The target was a virion protein, or one domain of it, with this sequence: MVELGYFSKTWVVDVTAASDVFANPGNGQTFMLRADRKIHIARSVDNNAEATTGDCLLLADEPASFAMEVGGSIAFILADGETDGKIFITQVN

The starting binder was a 118-residue nanobody (VHH): QVQLVESGGGLVQAGGSLRLSCVVSGSTIDNYNIGWYRQAPGKQRELVAAIYVLGAINYVDSVKGRFTISKDNAKKTVYLQMNSLKPEDTADYFCNLNSLIGRRLNVWGQGTQVTVSS

Co-folded model of the target and the binder:
């Protein structure tokens, strides 16, 4: 992308050693995620995403873009050895 | 404690109409993805219609143009207007509130039966 997209809204979500989820809030299909801890993430086409420590690793403060289907979700869980932290999810239009 | 109570189901002839209601207690509904799902005997529960937090509305293809989802935030009520009903619409219909964030809740109602006779 030559220009930045529109940033509609950012959600701030707790991340812990238990898998948790962020559901697609609307028509937006592209999101940008940053965590202040090392985490694992997994996506699902429905609202039942589950993350395990075998899933994709995202390093602390390393932004990632991802797509969600309408009705989909992304799950997240702390990597081993991490303390509770925050995830910042921004809808990019 | 969030509770959902569906009403408005019943027996109707093909081509007829029903309006389902889902009254929510114990929470506002503004910050939930909201949906109507249905489950026919022997089948998996499927999404019928959804209103997302940001206002987008989605329908399964088989009901587009016939069903309309709406909500009234002040009354904490979700509606499904079902027109031009067909026998294949026969199912239990469930209201759902799904939290955007957290393990919190995916809250379901008890369901209301819709039976469409030919």
């Amino acid at each position: 992308m030559v220009e930045l997209g529109y940033f509609s809204k950012t959600w701030v979500v707790d991340v812990t050693a238990a898998s948790d989820v962020f559901a697609n809030p609307g028509n937006g299909q592209t999101f940008m995620l940053r965590a202040d801890r090392k985490i694992h993430i997994a996506r699902s086409v429905d609202n039942n995403a589950e993350a395990t420590t075998g899933d994709c690793l995202l390093l602390a403060d390393e932004p990632a873009s991802f797509a969600m289907e309408v009705g989909g979700s992304i799950a997240f869980i702390l990597a081993d050895g991490e303390t509770d932290g925050k995830i910042f999810i921004t809808q990019v239009n | 404690q969030v509770q959902l109570v569906e009403s408005g189901g019943g027996l109707v002839q093909a081509g007829g109409s029903l309006r389902l209601s889902c009254v929510v207690s114990g929470s506002t509904i503004d910050n939930y993805n909201i949906g109507w799902y249905r489950q026919a005997p022997g089948k998996q529960r499927e999404l019928v219609a959804a209103i997302y937090v940001l206002g987008a509305i989605n329908y399964v293809d088989s009901v587009k143009g016939r069903f309309t989802i709406s909500k009234d935030n002040a009354k904490k009520t979700v509606y499904l207007q079902m027109n031009s009903l067909k026998p294949e619409d026969t199912a239990d219909y469930f209201c759902n509130l799904n939290s955007l964030i957290g393990r919190r809740l995916n809250v379901w109602g008890q369901g209301t039966q819709v039976t469409v006779s030919s």

Residues are numbered sequentially along each chain, not by an antibody scheme. The site combined target strands, carrying W11, V13 and D20 to A23, with loops around P25, N47 and V70. The binder's CDR3 lay along the strands and reached N47, its CDR2 rested against the P25 and V70 loops, and its CDR1 touched target N24. All structures and changes in binding described here were computed, and none was measured.

The first mutant carried G102Y in CDR3, where the glycine made a backbone-to-backbone hydrogen bond with target V21. The edit was predicted to be harmful and was dropped. No reliable pose emerged. Paired backbones lie close together, so there may have been no room for a ring.

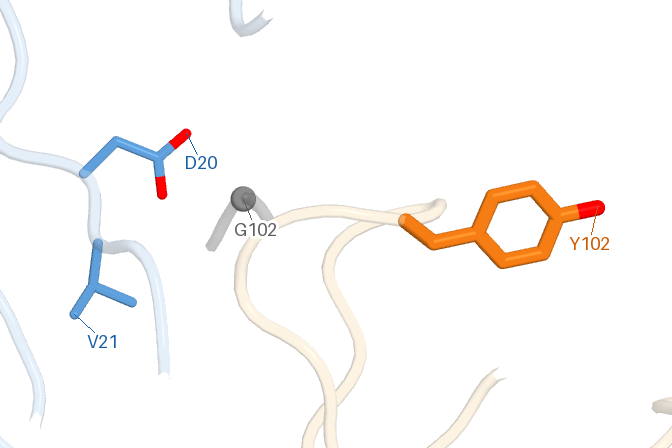
G102Y laid onto the earlier pose near target D20 and V21, with the old side chain gray, the new one orange and target residues blue. The close-ups each come from a single predicted structure, whose polar contacts are dashed; some don't hold up in repeat predictions, and the text doesn't count them.

N98R changed a CDR3 asparagine that rested against target N47. This was predicted to be helpful, and the mutant became the working design, the best so far and the basis for further edits and comparisons. R98 hydrogen-bonded to the backbone of N47, while binder R103 gained a hydrogen bond to target N48. Arginine's length probably brought a donor within reach of the loop's backbone.

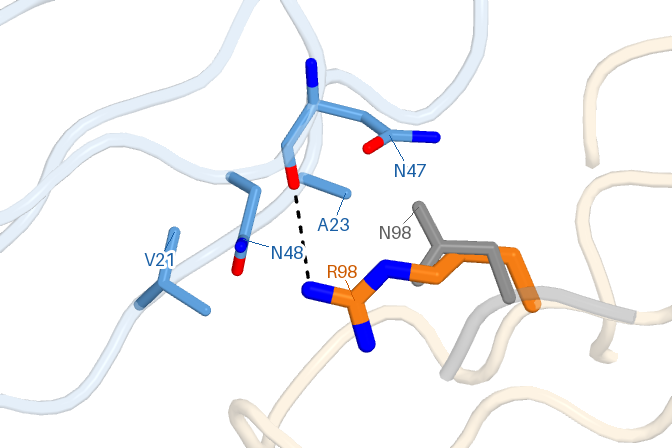
N98R beside target V21, A23, N47 and N48.

R103N replaced a CDR3 arginine that hydrogen-bonded to target S19, N48 and the A49 backbone, lay against E50, and bonded to D20 through its own backbone. The edit was predicted to be harmful, so R103 stayed. The mutant could not be placed with confidence; asparagine was probably too short to span these partners.

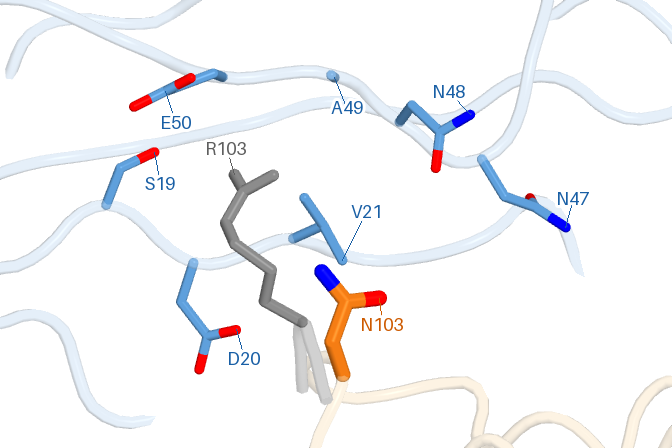
R103N among target S19, D20, N48, A49 and E50.

In CDR1, N33K altered an asparagine that hydrogen-bonded to the backbone of target N24. Predicted to be very harmful, it was discarded. There was no dependable pose to inspect, but a long, charged lysine may have been unable to reproduce the short amide's bond.

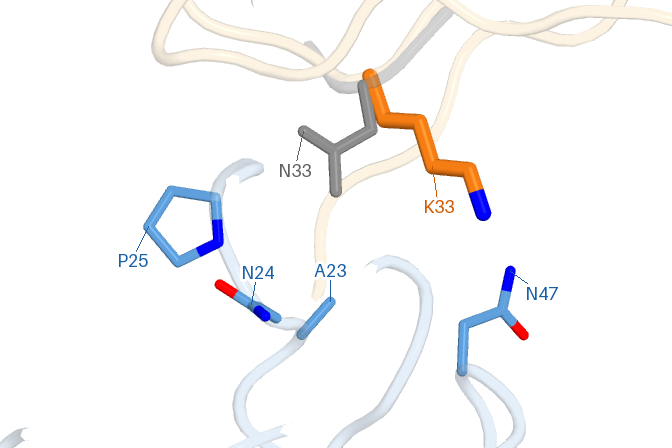
N33K laid onto the earlier pose near target A23, N24, P25 and N47.

G102F returned to the glycine paired with the backbone of target V21. This edit was predicted to be strongly harmful, and glycine remained. The binding arrangement was uncertain. Since phenylalanine lacks tyrosine's hydroxyl, that group was unlikely to be the main trouble at this position.

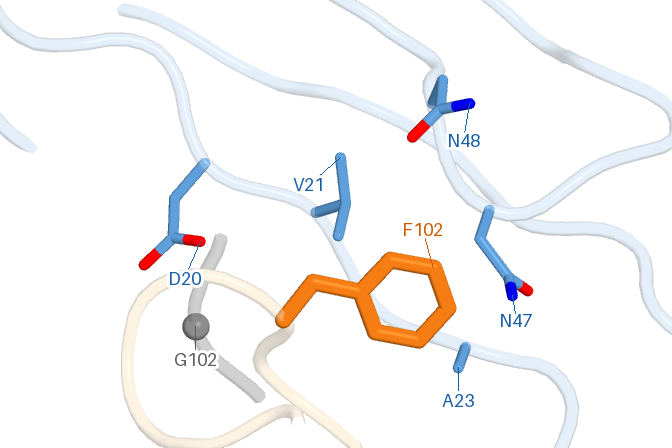
G102F with target D20, V21, A23, N47 and N48.

R98Y exchanged the arginine bonded to the backbone of target N47 for an aromatic residue. It was predicted to be harmful and was set aside. No trustworthy pose resulted, though a rigid, neutral ring would plausibly struggle to follow arginine's path to the loop.

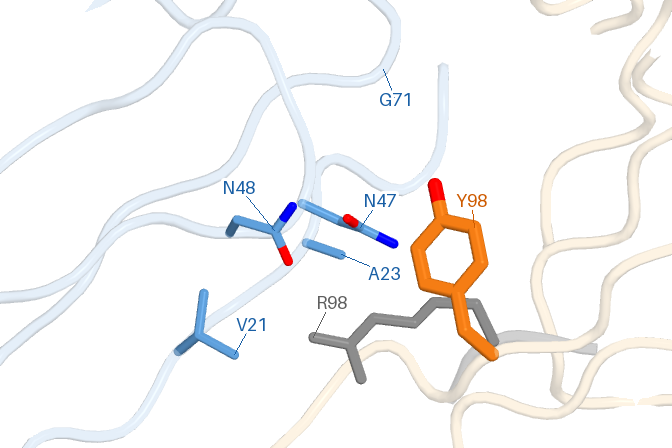
R98Y near target V21, A23, N47, N48 and G71.

In CDR2, L54I rearranged a leucine that touched target P25 and shared a backbone hydrogen bond with it. The swap was predicted to be harmless but no improvement, so it was not kept. I54 contacted target W11, P25 and G26 without that bond. Among other shifts, binder N96 gained a hydrogen bond to target N47, while binder V53 lost contact with P25. Gains and losses apparently cancelled.

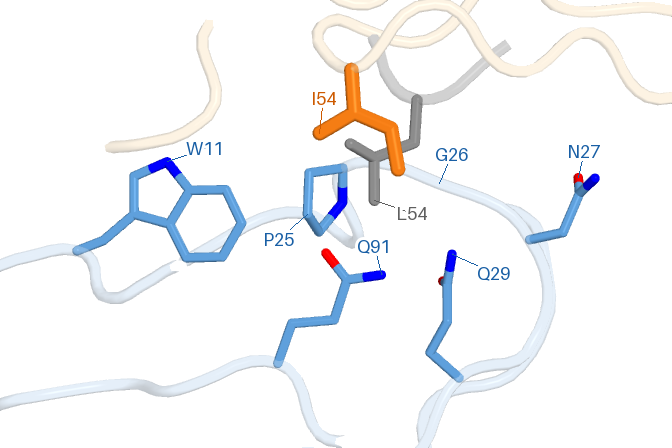
L54I beside target W11, P25, G26 and N27.

The next mutant combined L54E with L100V. Both leucines touched target P25, and L100, in CDR3, also met W11 and paired with the backbone of A23. Together the edits were predicted to be helpful, and both entered the working design. E54 and V100 preserved the old contacts, and V100 added target F22. New hydrogen bonds joined binder Y52 to the target G71 backbone and binder N96 to target N47. Valine favors extended backbones and may have suited the strand pairing, but neither edit was tested alone.

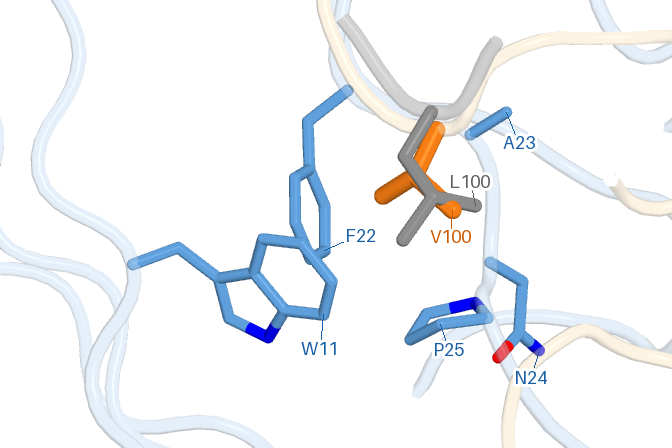
L100V against target W11, F22, A23, N24 and P25.

V53I and G102R came together, changing a CDR2 valine that leaned on target P25 and the glycine bonded to target V21. The pair was predicted to be very harmful, and neither was retained. No clear pose was found. The earlier glycine replacements cast suspicion on G102R, although V53I could have contributed.

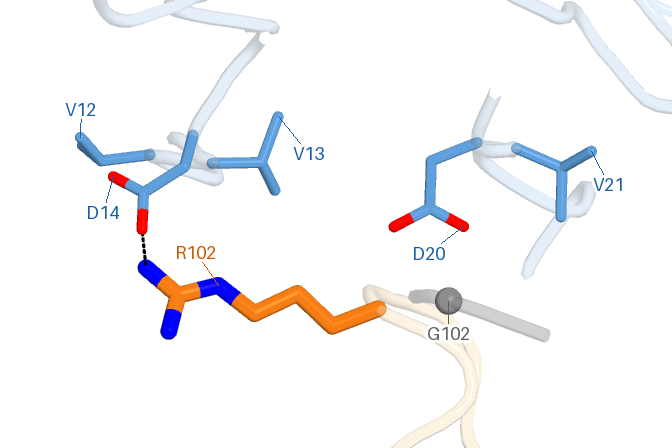
G102R near target V13, D14, D20 and V21.

G102K alone put a flexible, positive side chain at the same backbone contact with target V21. It too was predicted to be severely harmful and was rejected. The complex could not be modelled reliably. Any attraction to nearby target D20 seemingly failed to repay the loss of glycine's small size or backbone freedom.

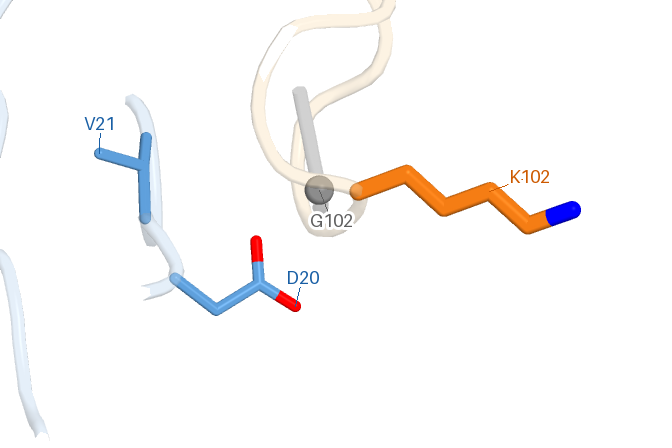
G102K beside target D20 and V21.

Another mutant joined R98L to G102N. By then R98 touched target A23 and N47 and hydrogen-bonded to N48 and the N47 backbone, while G102 still paired with target V21. The combination was predicted to be highly harmful, leaving the working design unchanged. Its pose was unresolved. Leucine's side chain cannot form hydrogen bonds, and asparagine may have crowded the strand; either or both could have been responsible.

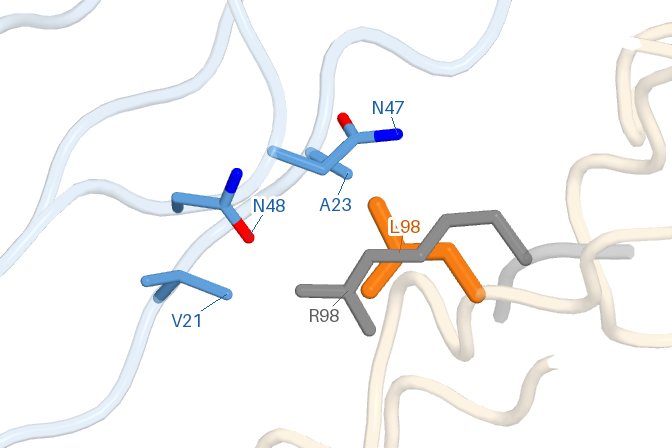
R98L with target V21, A23, N47 and N48.

Y52F removed the hydroxyl from a CDR2 tyrosine that lay on target P25 and G26 and hydrogen-bonded to the G71 backbone. The edit was predicted to be helpful and was carried forward. F52 nestled against P25, G26, V70 and G71, and binder N58 now hydrogen-bonded to target N27. This largely nonpolar patch may have preferred a plain ring, since a buried hydroxyl's bond does not always repay the cost of shedding water.

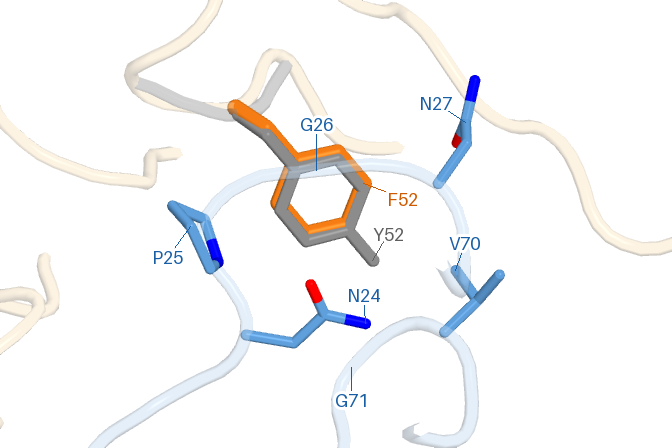
Y52F among target P25, G26, N27, V70 and G71.

I57D placed a charge at a CDR2 position whose backbone hydrogen-bonded to target N27. It was predicted to be harmless, with no real gain, and isoleucine stayed. D57 only grazed N27, but binder V53 gained a backbone bond with target P25, and binder E54 formed a salt bridge with target K9. The loop seemed to trade one attachment for others.

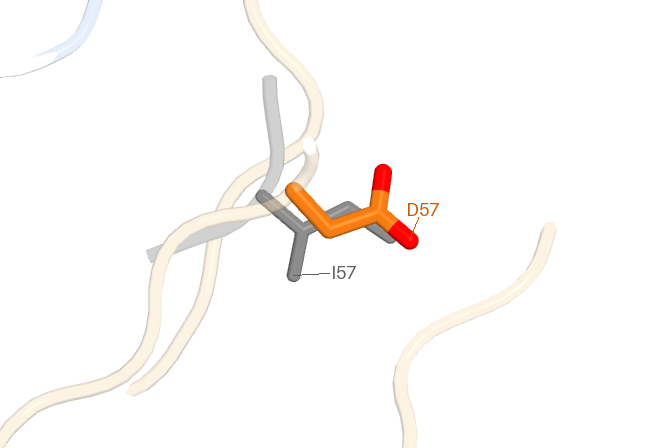
I57D, with no target residue close enough to be drawn.

I101T and L105I were paired in CDR3. I101 sat against target W11 and V13, whereas L105 had no lasting target contact. This mutant was predicted to be helpful and became the working design. T101 touched only V13, and I105 still had no steady partner. The contacts did not explain the gain, and neither edit could be credited separately.

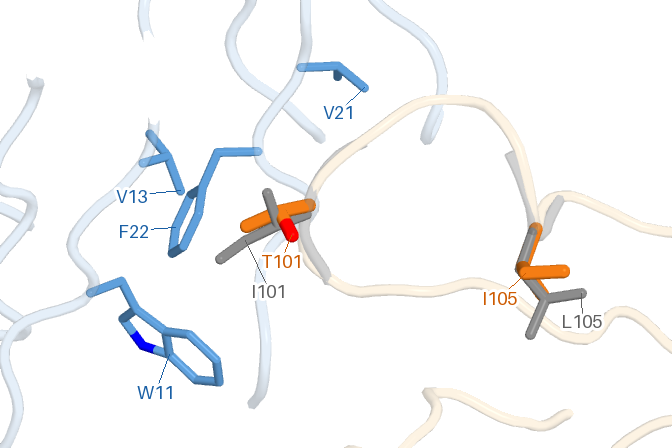
I101T and L105I with target W11, V13, V21 and F22.

R103K kept a positive charge while changing the group that carried it. The arginine hydrogen-bonded to target S19, N48 and A49, lay along D20 and V21, and formed a salt bridge with E50. The exchange was predicted to be harmful and was not adopted. K103 retained only the salt bridge and the bond to the S19 backbone, and binder R98 lost its bond to target N48. Charge alone apparently could not replace arginine's broad, flat array of donors.

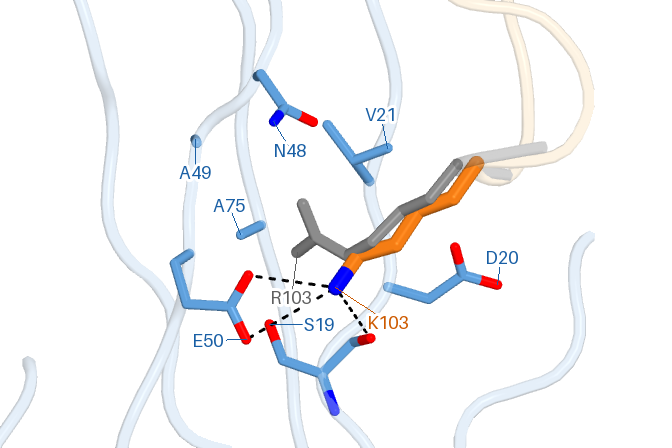
R103K among target S19, D20, V21, N48, A49 and E50.

R98E reversed the charge of the arginine that hydrogen-bonded to target N48 and the N47 backbone. The reversal was predicted to be very harmful, so R98 remained. No credible pose was obtained. Glutamate cannot donate a bond to a backbone carbonyl, and target D20 and E50 may also have repelled it.

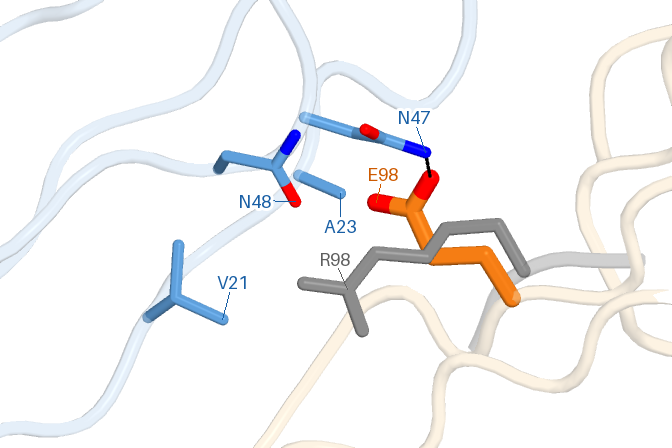
R98E near target V21, A23, N47 and N48.

N58S and V100K changed two loops at once. In CDR2, N58 hydrogen-bonded to target N27 and touched V70; in CDR3, V100 fitted against target W11, F22 and P25 and paired with the A23 backbone. The edits were predicted to be strongly harmful and were dropped. The mutant's placement was uncertain. Burying lysine in a hydrophobic patch was a plausible cause, though the shorter serine may also have lost contacts.

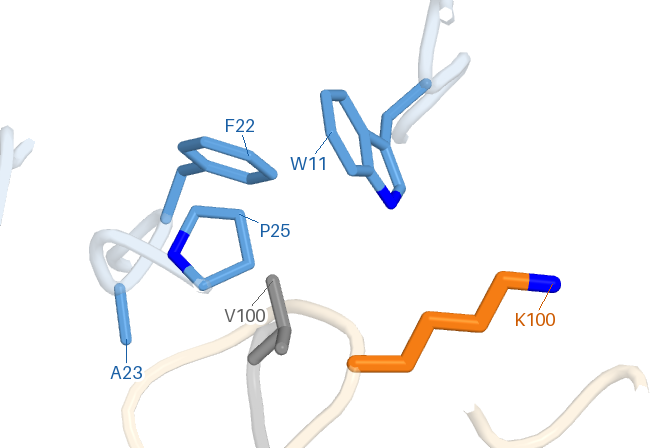
V100K beside target W11, F22, A23 and P25.

E54W enlarged the CDR2 residue that touched target P25 and bonded to its backbone. It was predicted to be harmful, and glutamate was kept. W54 spread across target K9, W11, P25, Q29 and Q91 but lacked the backbone bond. Isoleucine had lost that bond without penalty, so the ring's bulk may have mattered too. Touching more of the target did not ensure better predicted binding.

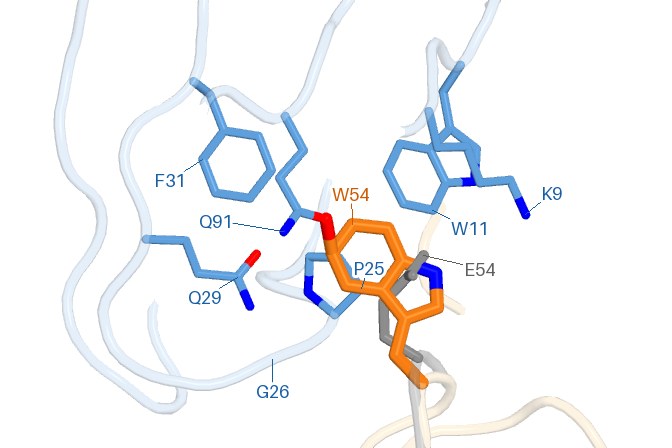
E54W among target K9, W11, P25, Q29 and Q91.

The best design overall carried Y52F, L54E, N98R, L100V, I101T and L105I. It was predicted to bind far better than the starting nanobody, with a confidently modelled interface.

Its sequence was: QVQLVESGGGLVQAGGSLRLSCVVSGSTIDNYNIGWYRQAPGKQRELVAAIFVEGAINYVDSVKGRFTISKDNAKKTVYLQMNSLKPEDTADYFCNLRSVTGRRINVWGQGTQVTVSS

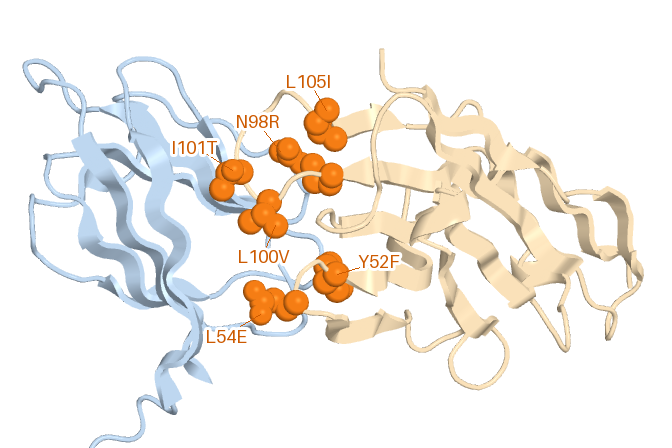
The whole final complex, with the target pale blue, the binder pale orange and side chains that differ from the start as orange spheres.

For this target, the predictions favored a CDR3 whose backbone paired with target V21 and A23. That meant glycine at binder position 102 and probably a compact hydrophobic residue at 100, facing target W11, F22 and P25. They favored arginine at binder positions 98 and 103, supplying long-reaching hydrogen-bond donors to target S19 and the N47 to E50 loop. Around target P25 and V70, they favored a nonpolar aromatic ring at binder position 52, supported by binder N33 bonding to target N24 and binder N58 to target N27.

Binder positions 54 and 57 tolerated some variety, and threonine at 101 and isoleucine at 105 were favored as a pair. The predictions argued against replacing G102, exchanging either arginine (even for lysine at 103), putting tryptophan at 54, or introducing lysine at 33 and probably at 100.